The target was a Mn-containing catalase.

Target sequence: MSEINYEKHKRGKYADPSPYPEVKVLNPNLNYAEILMDDYAGVISEFTAISQYLYHYFLFKQIDKELGDLLENIATTEMLHMEILADTIKKLGGSPVIRGSNSSIHENFWSGKYIYYGSDLCMQLKVDIDAEYKAIAEYEKHIYYINDFHVQAILQRIILDEKVHIHLFTQALQKFCGC

Starting minibinder sequence: GGADSEKYPVFNRFLDFVAKTFDESWEYTKDSKKDAIIVSRDFVELLLLFRPALEGNKKYEKLLKKVRDRLEEAENA

Structure prediction before any mutation:
């Protein structure tokens, strides 16, 4: 359940070096589960990040191996985040179906329309950096609303990885685009 | 097949993740015809998004067939 085996491979390079907390909750709470559904597969979500970075990987791995490796490994870290969120949602009593929160959804599950499809490398790197900042802002908001210190610790730990990703994407932007 | 999955390890990991996530979503929705159709259709659309990279990959084709079969099952329920 919390037995995601590629964690060790990625920590210290494509993720923060600290271990992930054990997935626990104080009590089941369906409202908290719904908040996490936005982080799981909403518009600003782990599934959106995974899909976007793999799309960019598909476009760029033939151009530069280092950039391809970066996108591949960051996407792998986001897959770990999505599994951690799924486990947390289940412990809170929710169902980790590929959708955002009920309050943010009308009839729609996750859609490929959420990702950025532009083909310019430098714009894609800027959009990826922006996506990481937006993810941090959403996680900080949810930490404020969720009064469960086990869940807060999980979100705080995920934020550390997003900060690593911003650093790596910023280095890539400087290297390939001169900014 | 197996050669294709060895060439593209990140997509192999992605396909394993999608397969696991689909199985969980199906288990939570299969008793609601509407939800089962929506989930299965959305996973077909997701897999088709990556078709240019994964067409001919045996694991991909097997997963796509499985999700399409589930969609048909839900539509006929």
């Amino acid at each position: 359940m919390s037995e995601i085996n590629y964690e060790k491979h990625k920590r210290g390079k494509y993720a923060d070096p600290s271990p992930y907390p054990e997935v626990k909750v104080l009590n089941p709470n369906l409202n908290y589960a719904e908040i996490l559904m936005d982080d799981y597969a909403g518009v600003i979500s782990e599934f959106t990040a995974i899909s976007q970075y793999l799309y960019h990987y598909f476009l760029f791995k033939q151009i530069d191996k280092e950039l391809g490796d970066l996108l591949e490994n960051i996407a792998t870290t986001e897959m770990l985040h999505m599994e951690i969120l799924a486990d947390t949602i289940k412990k809170l009593g929710g169902s980790p179906v590929i959708r955002g929160s009920n309050s943010s959804i009308h009839e729609n599950f996750w859609s490929g329309k959420y990702i950025y499809y532009g083909s310019d490398l430098c714009m894609q790197l800027k959009v990826d950096i922006d996506a990481e900042y937006k993810a941090i802002a959403e996680y900080e908001k949810h930490i404020y609303y969720i009064n469960d210190f086990h869940v807060q610790a999980i979100l705080q730990r995920i934020i550390l990885d997003e900060k690593v990703h911003i650093h790596l994407f910023t280095q890539a932007l400087q290297k390939f685009c001169g900014c | 097949g197996g050669a294709d999955s060895e060439k593209y390890p990140v997509f192999n990991r992605f396909l394993d993740f999608v397969a696991k996530t689909f199985d969980e979503s199906w288990e939570y929705t299969k008793d609601s015809k509407k939800d089962a159709i929506i989930v299965s259709r959305d996973f077909v659309e997701l897999l088709l998004l990556f078709r240019p990279a994964l067409e001919g990959n045996k694991k991909y084709e097997k997963l796509l067939k499985k999700v399409r079969d589930r969609l048909e099952e839900a539509e006929n329920a």

Every structure and binding effect described here was predicted by computer, not measured.

## Round 1: Phe17→Val

Swapping Phe17→Val in the binder's second helix left predicted binding about the same. The ring had lain against the target's Phe47, Met82 and Glu83, whereas valine reached only Met82. The binder also shifted, gaining and losing contacts elsewhere. A ring seemed dispensable here, but the starting design remained the incumbent, the best so far.

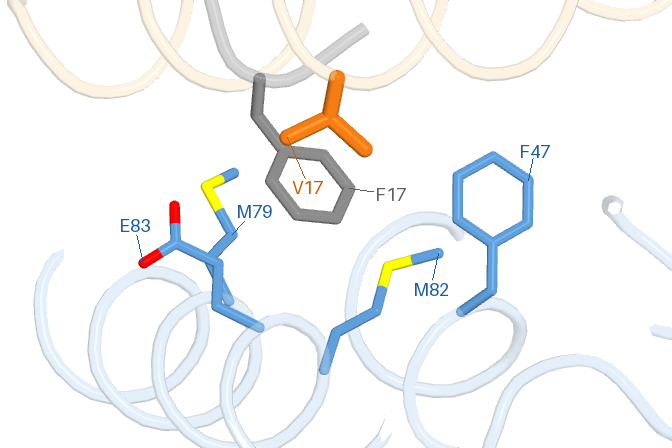
Phe17→Val, with the old side chain in gray, the new one in orange, and target Phe47, Met79, Met82 and Glu83 in blue. Here and below, any dashes link polar atoms that lie close in one sampled model; a bond that most other predictions lack is treated as absent in the text.

## Round 2: Tyr8→Asp and Asp42→Asn

Together, Tyr8→Asp and Asp42→Asn were predicted to improve binding greatly. In a binder loop, Tyr8 had rested against the target's Lys61; the negatively charged aspartate formed a salt bridge with that lysine and a hydrogen bond to target Tyr57. On the third helix, Asp42 had touched target Phe109, while asparagine, whose amide can donate hydrogen bonds, bonded to the backbone of target Trp110 and met Ser111. Either swap could have driven the gain, and both were carried forward.

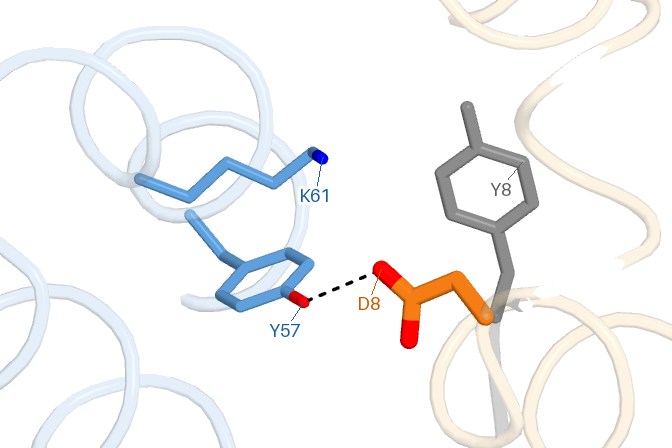
Tyr8→Asp beside target Tyr57 and Lys61.

## Round 3: Arg13→Ser and Glu45→Tyr

Pairing Arg13→Ser with Glu45→Tyr was predicted to destabilize the complex severely. Arg13, on the second helix, had made a salt bridge with target Glu72, and the short serine found no lasting partner. Glu45 had only grazed the target's Ser111 and Gly112, and tyrosine settled against Gly112. Losing the arginine looked the likelier cause, and neither swap was kept.

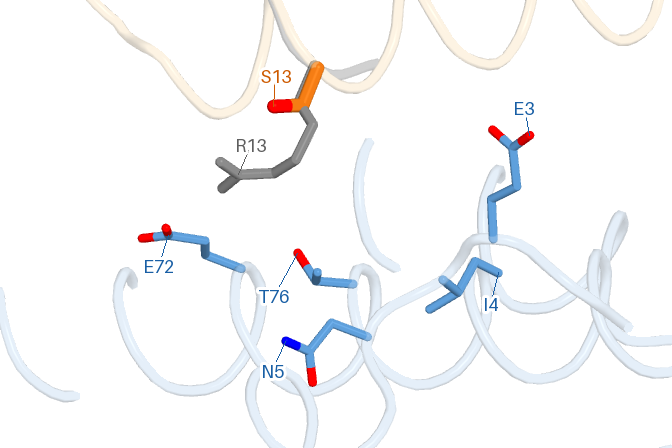
Arg13→Ser, with target residues including Glu72 and Thr76.

## Round 4: Arg13→Ser and Phe50→Tyr

Arg13→Ser, this time with Phe50→Tyr, was predicted to impair binding sharply, so the incumbent stayed. The bridge to target Glu72 vanished again. On the third helix, Phe50 had nestled against the target's Ser51, Leu54 and Tyr55; tyrosine hydrogen-bonded to the Ser51 backbone and kept Tyr55 but lost Leu54. Two setbacks sharing a swap pointed to Arg13, although it was never changed alone.

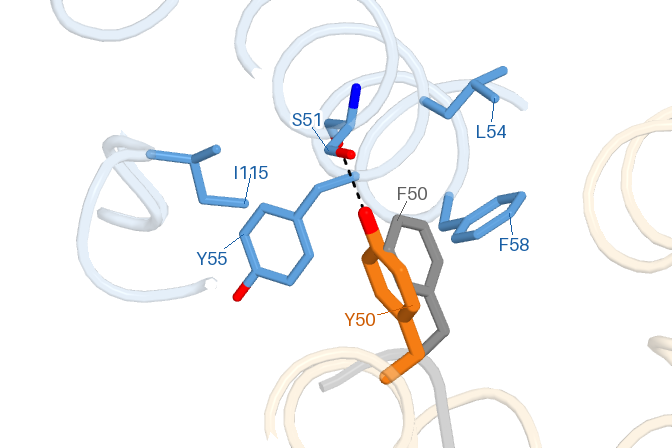
Phe50→Tyr among target Ser51, Leu54 and Tyr55.

## Round 5: Ser25→Ala and Tyr28→Glu

The modelled complex was far less stable with Ser25→Ala and Tyr28→Glu, and both were dropped. Lacking a hydroxyl, alanine gave up the serine's hydrogen bond to the backbone of target Ile98. Tyr28 had covered Ser95, Pro96 and Val97 in the same target loop; glutamate hydrogen-bonded to Ser95 and still touched Val97, but left Pro96. Both swaps may have loosened the second helix's hold on this loop.

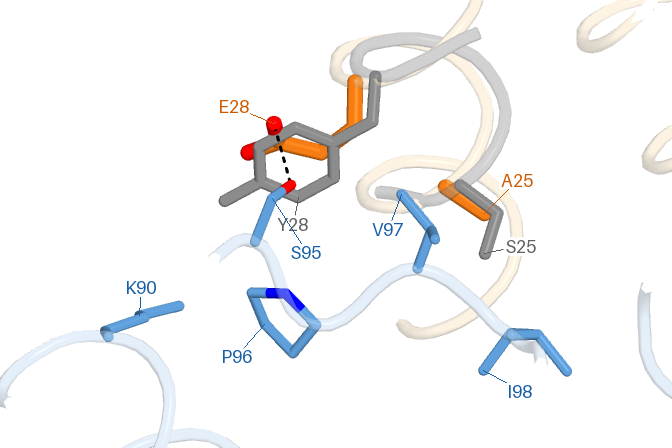
Tyr28→Glu and Ser25→Ala along target Ser95, Pro96, Val97 and Ile98.

## Round 6: Val10→Ser and Ser25→Tyr

Predicted binding was badly impaired by Val10→Ser with Ser25→Tyr. In the incumbent, which stayed, Val10 sat against the target's Tyr57 and Glu72, and Ser25 bonded to its Ile98 backbone. The variant could not be placed reliably on the target, so there were no trustworthy new contacts to explain the loss.

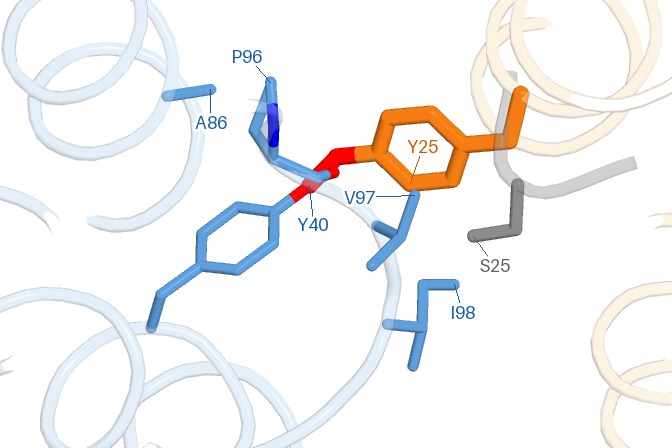
Ser25→Tyr, shown with target Pro96, Val97 and Ile98.

## Round 7: Phe43→Trp and Glu45→His

Two third-helix swaps, Phe43→Trp and Glu45→His, were predicted to impair binding and were set aside. Tryptophan met the same target residues as phenylalanine, Phe47 and Ile98, while histidine, like glutamate, only skimmed the surface. Nearby, the binder's Leu46 lost target Phe47 and its Leu49 lost target Tyr55. The bulkier ring may have nudged the helix away.

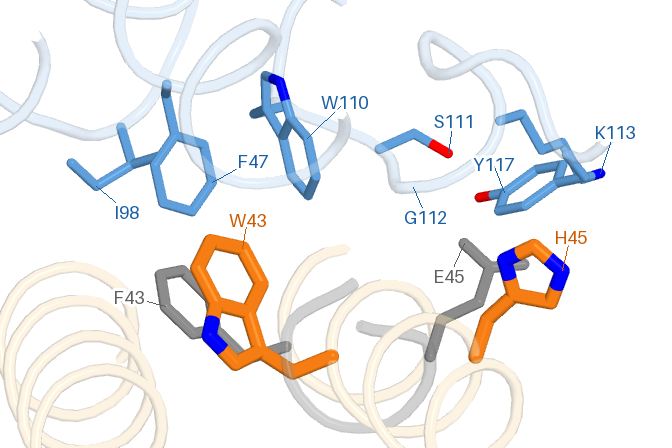
Phe43→Trp and Glu45→His with target Phe47, Ile98, Gly112 and Lys113.

## Round 8: Leu46→Ala and Phe50→Val

A large destabilization was predicted for Leu46→Ala with Phe50→Val, leaving the incumbent in place. Alanine kept the leucine's contact with target Trp110 but no longer reached Phe47. Valine merely brushed target Leu54, where the ring had spanned Ser51, Leu54 and Tyr55. Shrinking both side chains probably left this largely hydrophobic surface poorly covered.

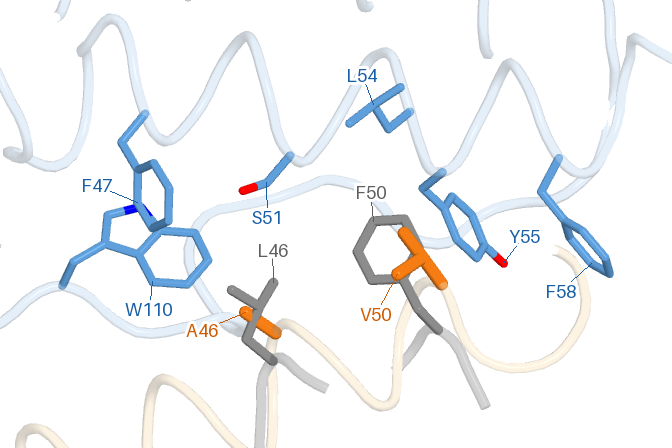
Phe50→Val and Leu46→Ala facing target Phe47, Leu54, Tyr55 and Trp110.

## Round 9: Phe17→Leu

On its own, Phe17→Leu was predicted to improve binding, and it joined the incumbent. Phenylalanine had by now been touching the target's Phe47, Ile50, Met79 and Met82, while leucine touched only the two methionines, so the contacts alone did not explain the gain. Given valine's neutral showing in the starting design, leucine may have offered a comfortable middle size between a short branch and a rigid ring.

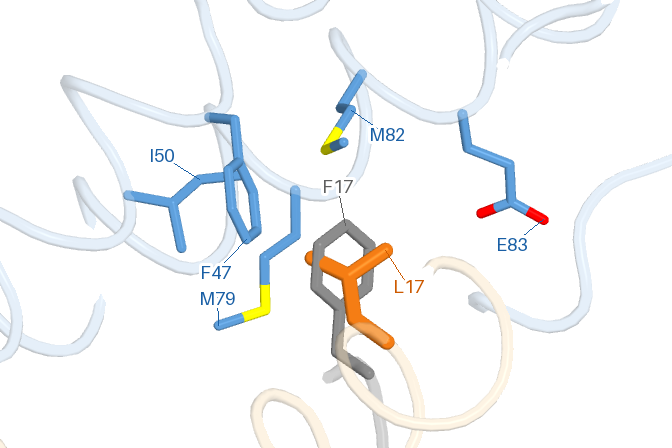
Phe17→Leu near target Phe47, Ile50, Met79 and Met82.

## Round 10: Ile38→Met

Ile38→Met made little difference to predicted binding and was not retained. Both side chains leaned from the third helix onto target Phe109, and added contacts elsewhere brought no clear benefit. Either hydrophobic residue apparently suited that ring.

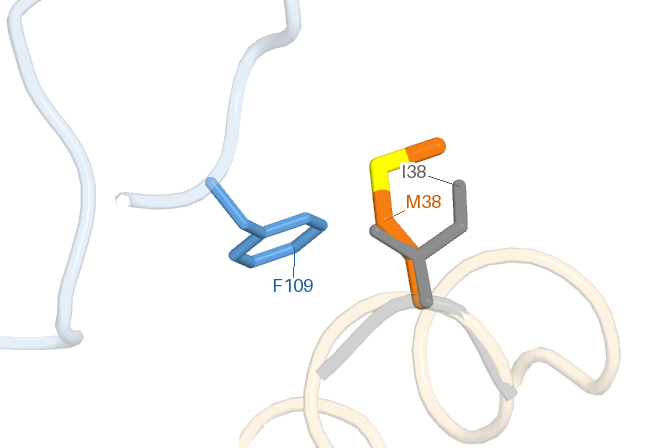
Ile38→Met next to target Phe109.

## Round 11: Phe11→Trp and Glu24→Ile

Phe11→Trp and Glu24→Ile, both on the second helix, were predicted to stabilize the complex. Phenylalanine had touched only target Tyr57, but the broader tryptophan also reached Leu54 and Phe58. Glu24 had hovered near the target's Lys90, Pro96 and Val97, and isoleucine packed against the latter two. Meanwhile, binder Arg13 traded a hydrogen bond to target Thr76 for contact with Met79. Extra hydrophobic packing at either site could explain the result, and both swaps entered the incumbent.

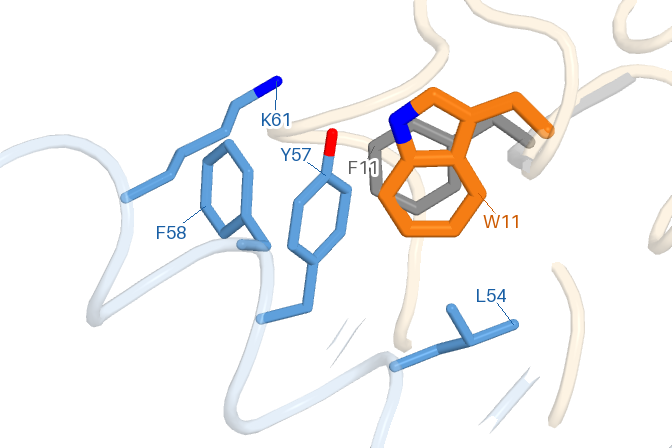
Phe11→Trp beside target Leu54, Tyr57 and Phe58.

## Round 12: Pro9→Glu and Leu49→Ile

With Pro9→Glu and Leu49→Ile, predicted stability was essentially unchanged, and the incumbent stood. Neither residue at binder position 9 engaged the target consistently. Isoleucine met the target's Tyr55 and Tyr117 just as leucine had, suggesting that those rings tolerated either branching pattern.

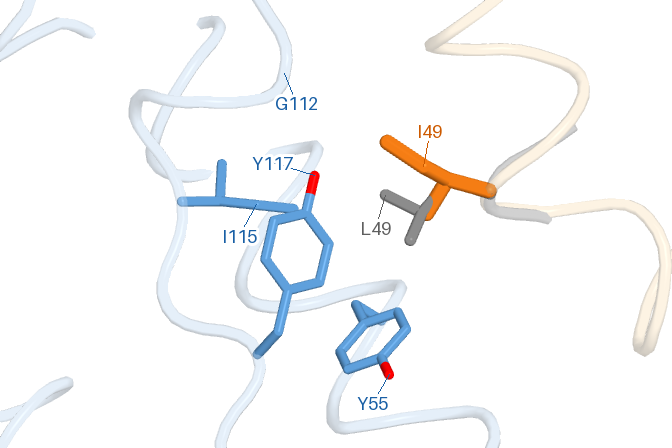
Leu49→Ile with target Tyr55, Ile115 and Tyr117.

## Round 13: Val10→Tyr and Leu17→Met

Combining Val10→Tyr and Leu17→Met was predicted to impair binding severely, and neither was kept. Valine had fitted among the target's Leu54, Tyr57 and Glu72; tyrosine held only Glu72, and binder Asp8 lost its bridge to target Lys61. Methionine added target Phe47 and Ile50, recreating the contacts of the less favored Phe17. Tyrosine was perhaps too bulky for its site, though methionine may have contributed.

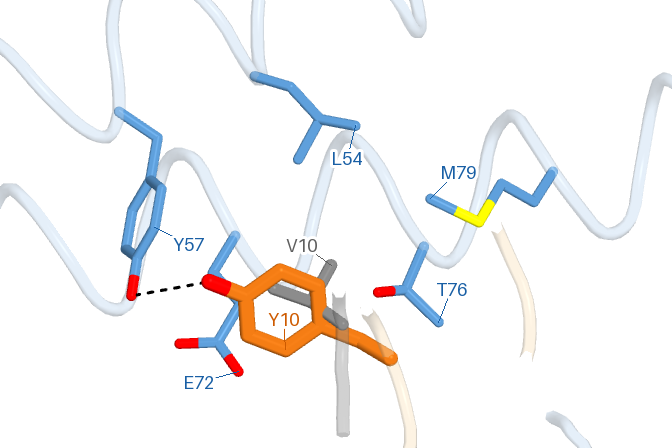
Val10→Tyr among target Leu54, Tyr57 and Glu72.

## Round 14: Trp11→Val and Asn42→Ser

Trp11→Val with Asn42→Ser was predicted to destabilize the complex, so the incumbent held. Valine retained target Phe58 but gave up Leu54 and Tyr57. Serine preserved the hydrogen bond to the target's Trp110 backbone while losing Ser111. Other binder residues rearranged around target Phe58, apparently without making up for the smaller side chains.

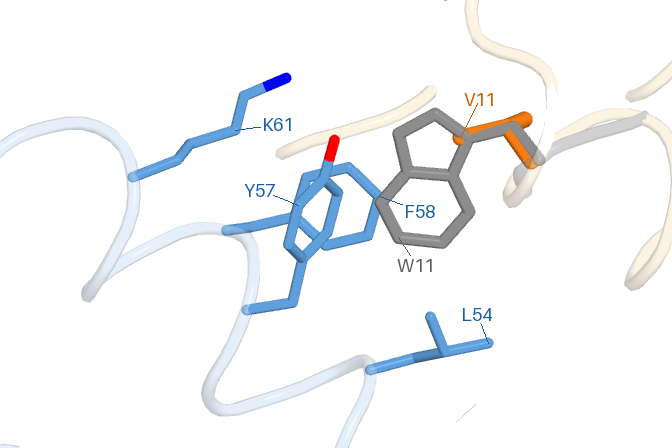
Trp11→Val facing target Leu54, Tyr57 and Phe58.

## Round 15: Ala3→Glu and Ser25→Ala

Ala3→Glu and Ser25→Ala impaired predicted binding and were discarded. Position 3, in the binder's first helix, had no persistent target contact before or after. Alanine at 25 again removed the hydrogen bond to the target's Ile98 backbone, and neighboring binder Ile24 slipped off target Pro96. That made Ser25 the likelier source of the loss.

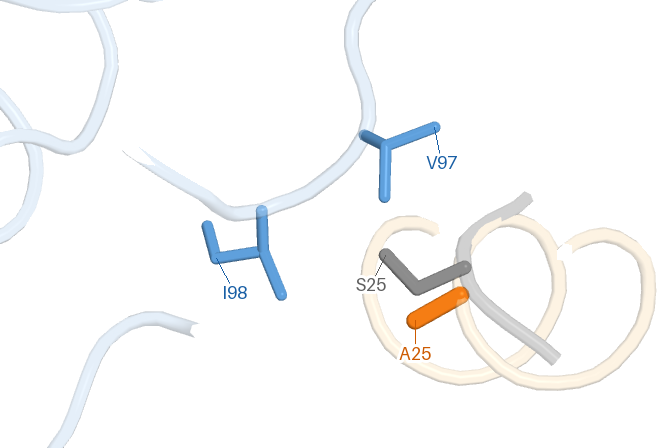
Ser25→Ala beside target Val97 and Ile98.

## Round 16: Lys7→Asn and Lys34→Glu

Predicted binding held roughly level after Lys7→Asn and Lys34→Glu, and neither was adopted. Binder position 7 had no regular target partner in either form. Lys34 had made a salt bridge with target Glu107, which the charge reversal removed. The bridge seemed to be worth little, as is common where water competes for charged groups.

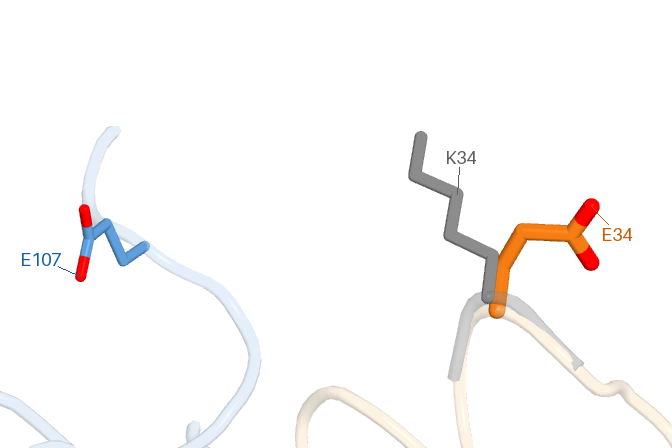
Lys34→Glu near target Glu107.

## Round 17: Trp11→Phe and Ala53→Phe

The prediction for Trp11→Phe with Ala53→Phe was a less stable complex, and the incumbent remained. Phenylalanine at 11 kept target Phe58 but lost Leu54 and Tyr57. At 53, the new ring added target Tyr55 and Leu59 to alanine's contact with Phe58. Either this extra packing could not replace the tryptophan's, or the new ring crowded the site.

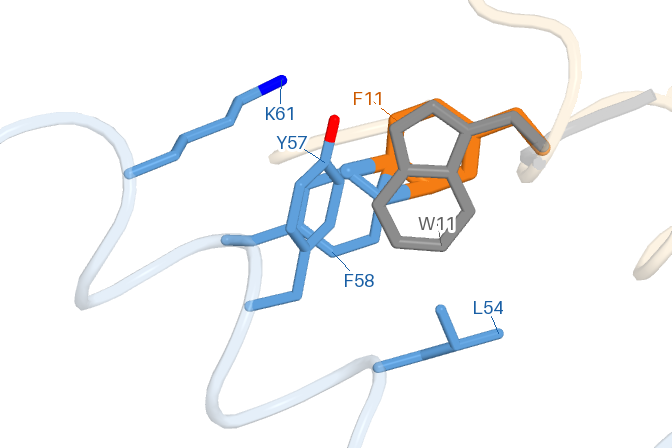
Trp11→Phe with target Leu54, Tyr57 and Phe58.

## Round 18: Asp8→Ile

Asp8→Ile was predicted to leave binding much as it was, and aspartate stayed. Isoleucine made only glancing contacts, losing the hydrogen bond to target Tyr57 and the salt bridge to Lys61. It also removed a negative charge near target Glu72, which may have offset those losses. The gain in round 2 might therefore have owed more to removing Tyr8 or adding Asn42 than to aspartate itself.

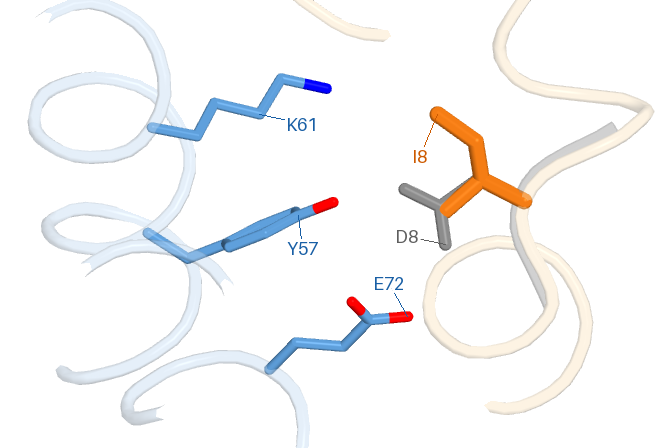
Asp8→Ile beside target Tyr57, Lys61 and Glu72.

## What the target wanted

The best design overall was the incumbent from round 11, carrying Tyr8→Asp, Phe11→Trp, Phe17→Leu, Glu24→Ile and Asp42→Asn. It was predicted to bind far better than the start, with a confidently modelled interface.

Final sequence: GGADSEKDPVWNRFLDLVAKTFDISWEYTKDSKKDAIIVSRNFVELLLLFRPALEGNKKYEKLLKKVRDRLEEAENA

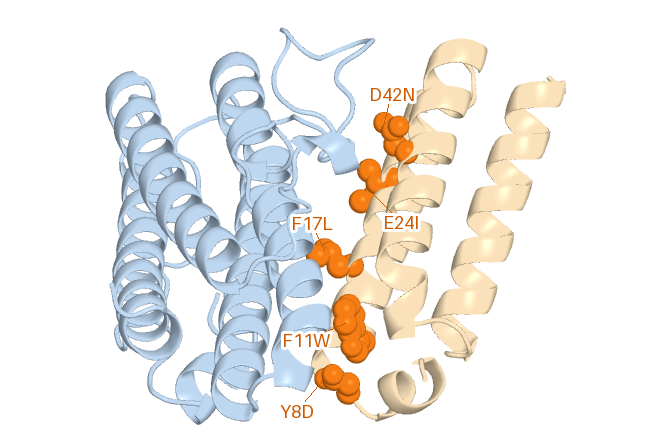
The whole final complex, with the target in pale blue, the binder in pale orange and side chains that differ from the start as orange spheres.

The predictions favored hydrophobic side chains of the right size along the binder's second and third helices. Leu17, against the target's Met79 and Met82, was the only gain traced to a single swap. Paired swaps supported a compact Val10 and a broad Trp11 near target Leu54 and Tyr57, and Ile24 on target Pro96 and Val97. They also supported keeping Leu46 against target Phe47 and Trp110, and Phe50 against target Leu54 and Tyr55.

Among polar residues, the favored designs had Ser25 and Asn42 hydrogen-bonding to the target backbone at Ile98 and Trp110, plus a long Arg13 beside the target's Glu72, Thr76 and Met79. Salt bridges from binder positions 8 and 34 appeared optional, and positions 38 and 49 accepted similar hydrophobic residues.

The predictions argued against shrinking Trp11, Arg13, Ser25, Leu46 or Phe50, and against added bulk at binder positions 10 and 43, although each of those warnings came from paired swaps. Fit appeared to matter more than simply touching more of the target.